Q: Which surface does this nanobody cover on its target, an HP0495 family protein from Desulfogranum?
Target: MKKKTLNIPVEGCKPEISYPCLWQYKIIGTDRDSIIDAVMDLLPTTDHLLANSHTSSGGRYVSMNLELVVQSEEQRLSLYDQLVKNPVIKIVL
Starting nanobody: QVQLQESGGGLVQAGGSLRLSCAASGSIVSRYLMTWYRQAPGKQREWVATMQVGGIKYYASSVEGRFTLSRDNAKNTVYLQMNSLKPEDTAVYYCNLKTILTKYWGQGTQVTVSS

A model of the two together, with the target as the first chain:
Amino acid sequence: MKKKTLNIPVEGCKPEISYPCLWQYKIIGTDRDSIIDAVMDLLPTTDHLLANSHTSSGGRYVSMNLELVVQSEEQRLSLYDQLVKNPVIKIVL
Amino acid sequence: QVQLQESGGGLVQAGGSLRLSCAASGSIVSRYLMTWYRQAPGKQREWVATMQVGGIKYYASSVEGRFTLSRDNAKNTVYLQMNSLKPEDTAVYYCNLKTILTKYWGQGTQVTVSS
Repeated sequence: MKKKTLNIPVEGCKPEISYPCLWQYKIIGTDRDSIIDAVMDLLPTTDHLLANSHTSSGGRYVSMNLELVVQSEEQRLSLYDQLVKNPVIKIVL
Repeated sequence: QVQLQESGGGLVQAGGSLRLSCAASGSIVSRYLMTWYRQAPGKQREWVATMQVGGIKYYASSVEGRFTLSRDNAKNTVYLQMNSLKPEDTAVYYCNLKTILTKYWGQGTQVTVSS
């Protein structure tokens, strides 16, 4: 797979995202408590729900679901980038 | 400017309870996040519990089921009720308030749990 590239859909043909909308990110790392602290630091005044999901096979990774209403595509993509860049977060889906 | 004042720390026997308070005063904005951290000597500061702006509460794994957050909005005070205390809970507890602009810290309050 190529390194992170925005998947640009066929223009005008795919389902549109109407904002504001409820969005979910899956956040994967090795320490639940560090992930919670990091997300709170990124979203100090924004209502959101952050919930445990699953531990990966072998028990090394934890998965959390972050759910919030995003107001725009810019916000949605910017939050993705901020999550990916955070050192306590290994994978963002 | 916001000032945070922690209180309620002290010495308690294992199995006991304490209630910490964090009172916020000054020019308080309408939306903020209140978090408790703790730091034991020689250890890194550890996240303990957060009351999110919408009132949702999160707890560190080591304290879940034993510690409970609550808030008195009229007094701009958040409480941390600490039950079933263990020697491992011994630390200086810090209150932290985060706004969109900046973060504020209290001076900390010592909690000592003896065996």

A: It covers a helix bearing the target's R32, D33, I36, D37, M40 and D41, the loop from P44 to H48, and L49 and L50 on the following strand. Numbering is sequential along each chain, not by an antibody scheme. All structures and binding outcomes here are computed estimates, not measurements.

Q: With the starting design as the reference, is V53→R/K103→Y an improvement?

A: No, it is predicted to be a big step backward. In the reference, the binder's V53 rests against target T45 and D47, and K103 in CDR3 forms a salt bridge with D41, which tyrosine cannot do. The mutant has no reliable pose, and either mutation could be responsible.

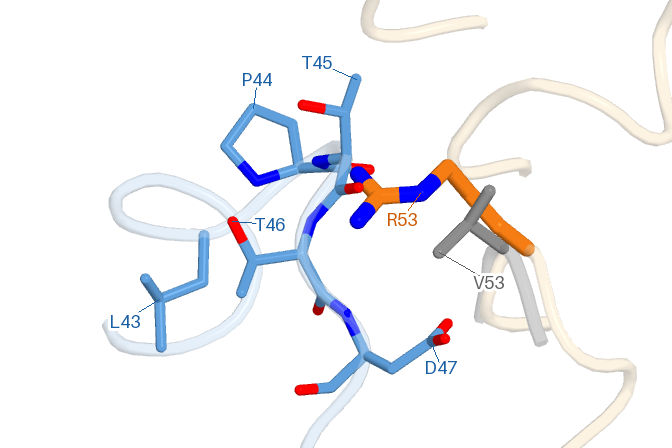
V53→R on the reference pose near target T45 and D47, with the old side chain gray, the new one orange and target residues blue. Each close-up shows one of several predicted models, with close polar atoms joined by dashes; the text counts only contacts that most of the models share.

Q: What happens to binding with R31→N/G54→K?

A: It probably deteriorates sharply. The binder's R31 pairs with target D47 and hydrogen-bonds to the T45 backbone, while G54 only grazes D47. Moving the positive charge from CDR1 to CDR2 leaves no convincing complex.

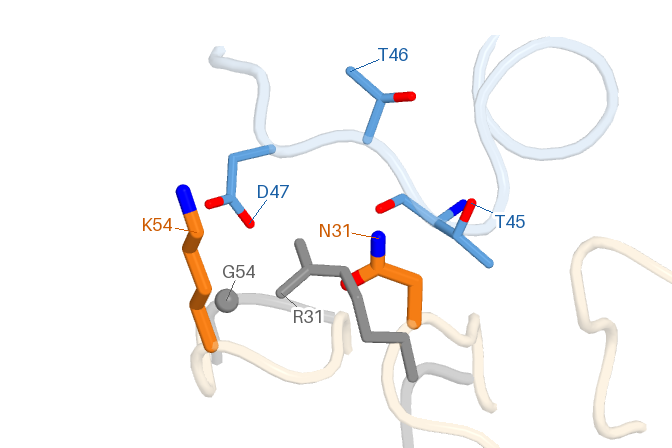
R31→N/G54→K on the reference pose, beside target T45, T46 and D47.

Q: Is Y58→R/K103→I a gain or a loss?

A: A heavy predicted loss, with no dependable pose. The binder's Y58 lies on target I36, M40 and L50 and hydrogen-bonds to the L50 backbone. Arginine plausibly suits that greasy patch poorly, but the K103 salt bridge is removed too.

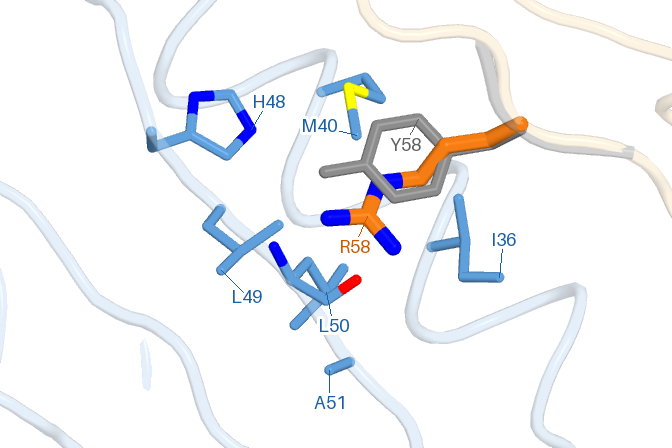
Y58→R on the reference pose, near target I36, M40 and L50.

Q: What is the expected effect of I28→D?

A: Essentially none, so the reference stays. Neither residue at this CDR1 position holds on to the target. The binder's R31 lets go of target T45 and D47, while G54 gains a backbone hydrogen bond to D47 and I100 meets T45, perhaps an even trade.

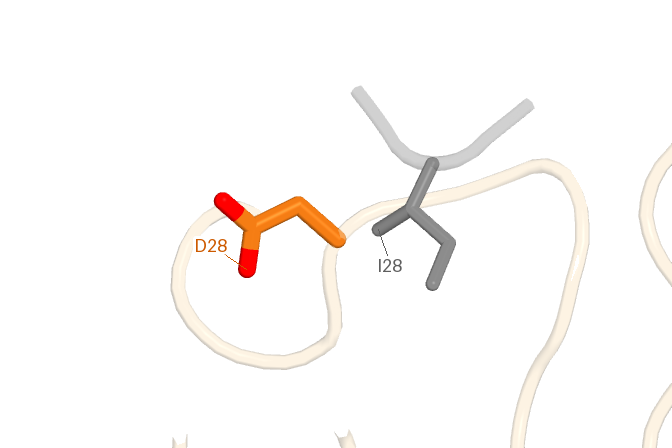
I28→D, with no target residue close enough to draw.

Q: Does L33→A/L101→D improve on the reference?

A: Yes, it is a predicted improvement and becomes the reference. The binder's L33 leans on target M40 and P44; alanine gives up M40 but adds a backbone-to-backbone hydrogen bond with P44. Binder Y32 and V53 gain target T45 and T46 respectively, while R31 loses its hold. A smaller side chain may let the loop approach, though position 101, without steady contacts either way, could also contribute.

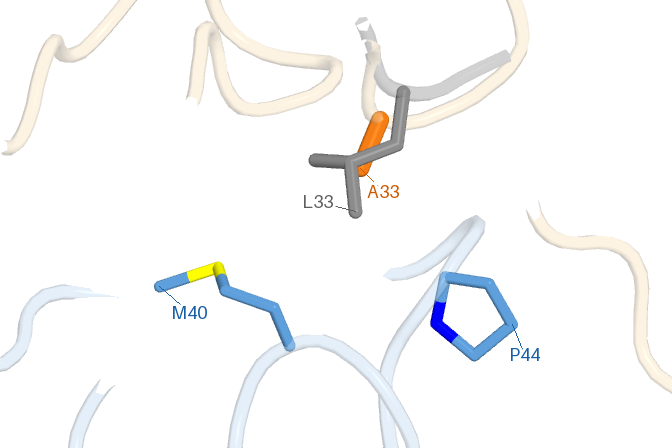
L33→A beside target M40 and P44.

Q: How does binding respond to G54→R/K98→R/I100→P?

A: It probably deteriorates. The binder's R54 gains a salt bridge with target D47, R98 reaches D37 and M40 as well as the lysine's partner D41, and P100 meets T45. V53 loses target T46, but these mostly richer contacts do not explain the decline.

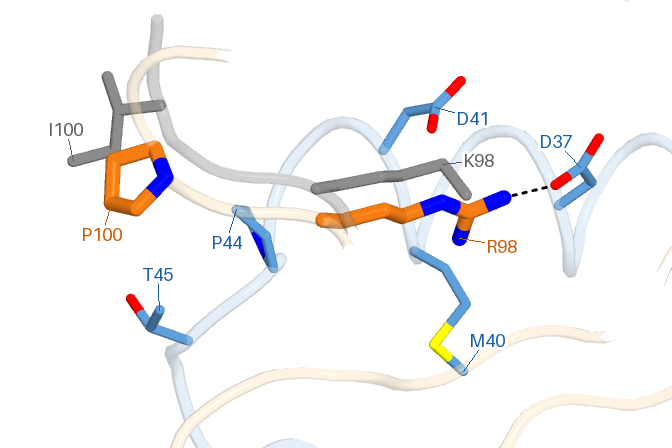
K98→R/I100→P near target D37, M40, D41, P44 and T45.

Q: Is Q52→T/Y58→M a gain or a loss?

A: Seemingly a large loss, with no trustworthy pose predicted. The binder's Q52 hydrogen-bonds to target H48, which threonine may be too short to reach. Methionine at 58 is hydrophobic but lacks tyrosine's ring and hydroxyl. Their effects cannot be separated.

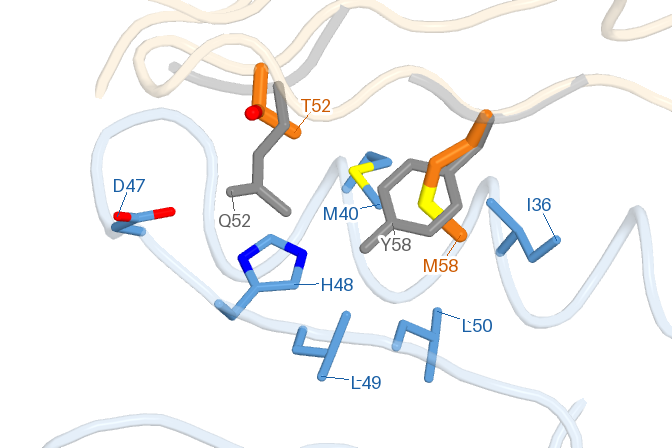
Q52→T/Y58→M on the reference pose, near target I36, M40, H48 and L50.

Q: What should I expect from G54→D/I56→P/T99→Q?

A: Much weaker predicted binding and no settled pose. The original residues only skim the target, at D47, H48/L49 and P44 respectively. Aspartate might repel target D47, and proline might distort CDR2.

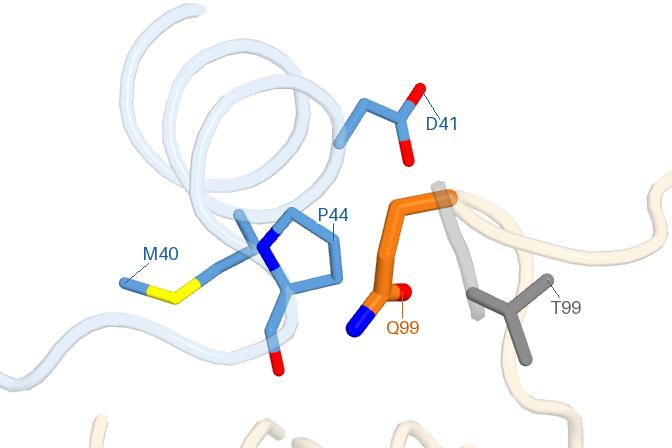
T99→Q on the reference pose, near target M40, D41 and P44.

Q: Is I56→R an improvement?

A: Yes, the prediction improves, and this mutant is the new reference. Where isoleucine hardly reaches the target, arginine lies along L49 and hydrogen-bonds to the H48 backbone. Its length and polar tip probably suit this strand edge. The binder's Q52 also gains target M40, while V53 leaves T46.

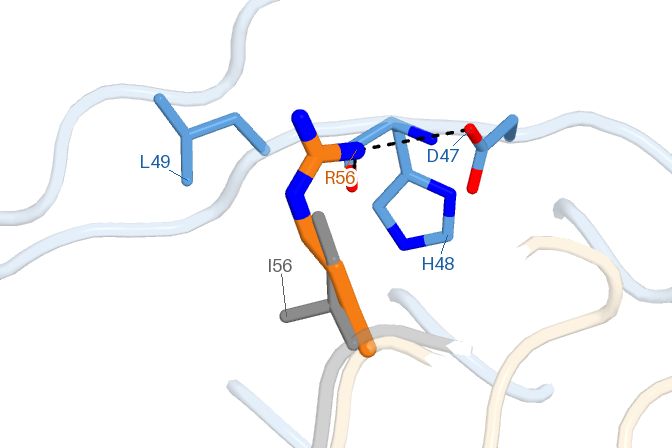
I56→R beside target D47, H48 and L49.

Q: What happens with Q52→I/T99→H/I100→P?

A: Binding probably improves, and all three mutations carry forward. The binder's I52 gives up glutamine's hydrogen bonds to target H48 but stays against M40 and H48. P100 settles on target P44 and T45, while H99 remains peripheral. Binder K98 adds a salt bridge with D37 and contact with M40 and P44. A snugger nonpolar fit may explain it, but no single mutation can be credited.

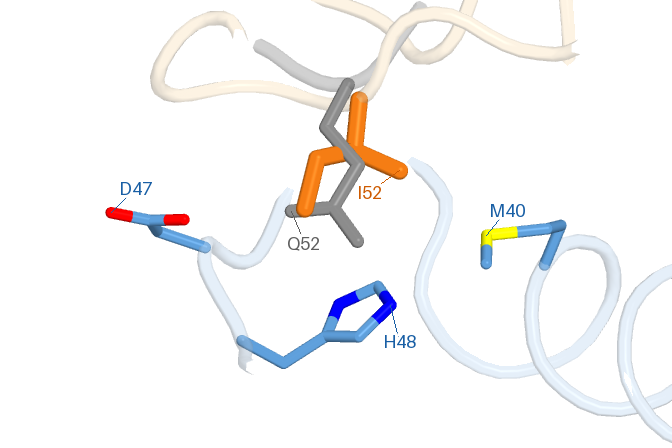
Q52→I beside target M40, D47 and H48.

Q: Is Y58→W a gain or a loss?

A: A predicted loss. Tryptophan keeps the contacts with target I36, M40 and L50, including the backbone hydrogen bond, so these do not account for it. The larger ring may simply fit less comfortably.

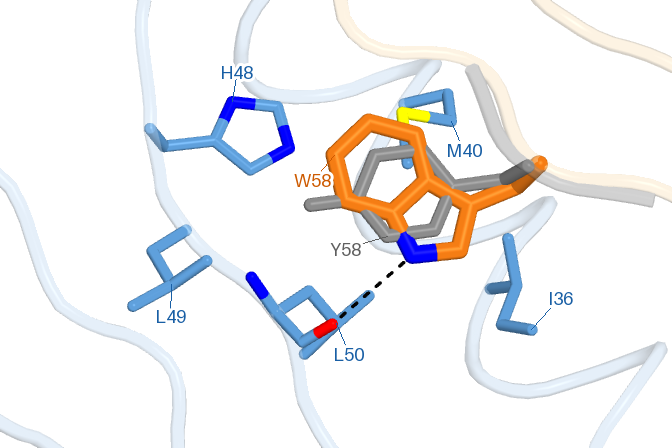
Y58→W against target I36, M40 and L50.

Q: What is the expected effect of A33→Y/K98→S/K103→L?

A: It is expected to diminish binding greatly, leaving no credible pose. The binder loses both lysines that pair with target D41, one of which also pairs with D37. Tyrosine may additionally crowd target P44, where alanine sits close.

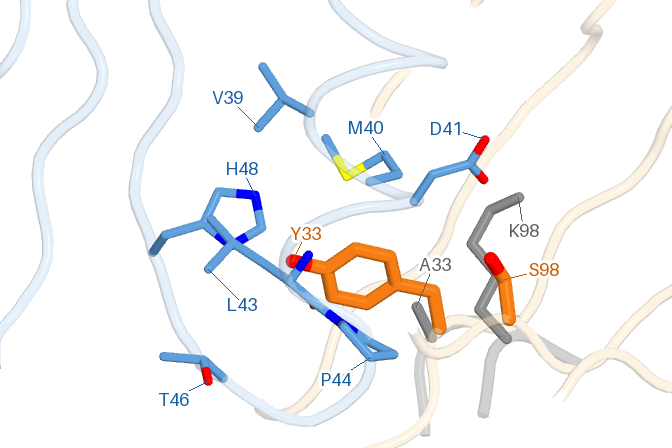
A33→Y/K98→S on the reference pose, near target M40, D41 and P44.

Q: Does R31→P/A33→N/I52→M beat the reference?

A: No, it is modelled as far weaker. The binder's N33 adds hydrogen bonds to the backbone of target L43 and P44, and M52 keeps isoleucine's partners. However, position 31 loses its faint contact, N33 no longer packs against P44, P100 leaves P44, and V53 leaves T45. The fit around the target loop seems to loosen.

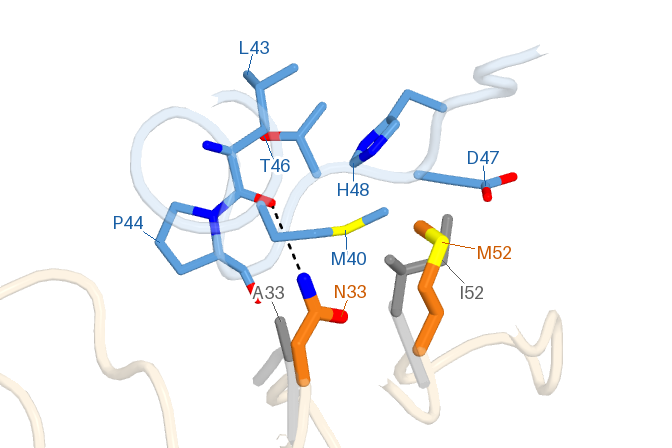
A33→N/I52→M near target M40, L43, P44 and H48.

Q: What happens to binding with Y58→N?

A: It probably deteriorates severely. Asparagine retains only target I36, losing M40, L50 and the backbone hydrogen bond. It appears too short and polar to cover the patch.

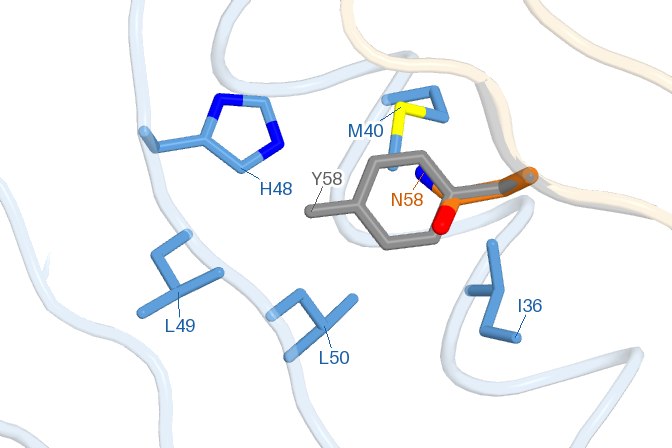
Y58→N near target I36, M40 and L50.

Q: Is Y32→K a gain or a loss?

A: A large predicted loss. The binder's Y32 rests on target T45, and with lysine no reliable pose emerges. That contact seems too modest to explain so much; the ring may also support the binder's own loops.

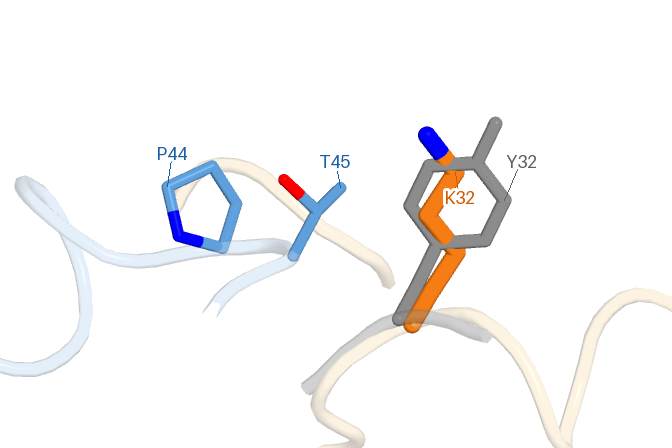
Y32→K on the reference pose, beside target P44 and T45.

Q: What should I expect from V53→I/K98→R/P100→I?

A: Greatly diminished predicted binding, without a dependable pose. The binder's V53 and P100 both meet target T45, and K98 spans D37 and D41. The mutations keep the broad chemistry but add bulk, so shape may matter here.

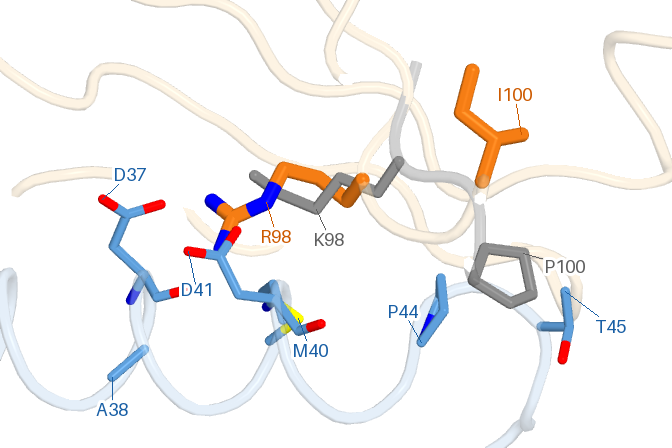
K98→R/P100→I on the reference pose, near target D37, D41, P44 and T45.

Q: Is Y59→S/P100→Q an improvement?

A: No, it is a major predicted setback, with no convincing complex. The binder's Y59 bonds to target R32 through its backbone, which serine could also do in principle. Losing that ring's support, or proline's rigid fit against target P44 and T45, might be the cause.

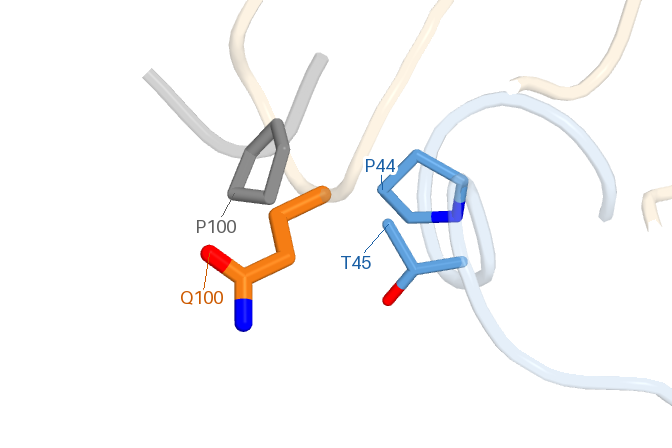
P100→Q on the reference pose, beside target P44 and T45.

Q: Which design comes out best?

A: The one carrying L33→A/Q52→I/I56→R/T99→H/I100→P/L101→D. It is predicted to bind far better than the start, with a confidently modelled interface in which R56 also forms a salt bridge with target D47.
Final nanobody: QVQLQESGGGLVQAGGSLRLSCAASGSIVSRYAMTWYRQAPGKQREWVATMIVGGRKYYASSVEGRFTLSRDNAKNTVYLQMNSLKPEDTAVYYCNLKHPDTKYWGQGTQVTVSS

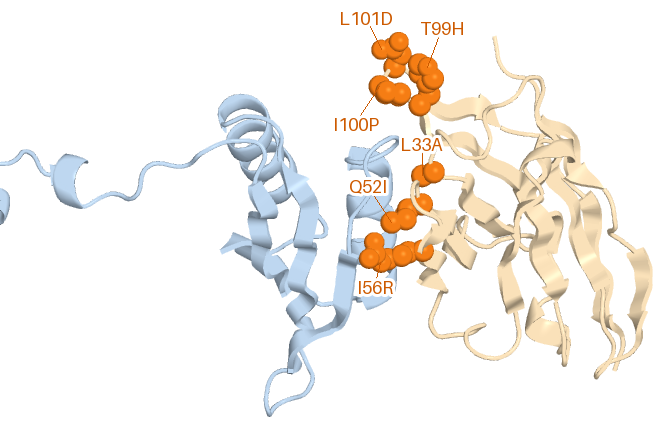
The final complex, with the target pale blue, the binder pale orange and side chains that differ from the start as orange spheres.

Q: What does this target want from a binder?

A: The predictions favor tyrosine at binder position 58, covering target I36, M40 and L50, and arginine at 56, reaching D47, H48 and L49. Around target P44 and T45 they favor tyrosine at 32, along with compact A33, V53 and P100, while I52 meets M40 and H48. Lysines at 98 and 103 complement the acidic helix. Support for those latter residues comes only from combined mutations.

The best model also keeps the binder's Y37 and W47 against the helix, T50 on target M40, and Y59, S61 and E64 bonded to target R32. Of these, only Y59 is ever mutated.

The predictions argue against replacing Y58, even with a larger aromatic, or putting lysine at 32. More tentatively, they disfavor removing the CDR3 lysines or crowding the target loop. Extra salt bridges and hydrogen bonds do not by themselves ensure better predicted binding.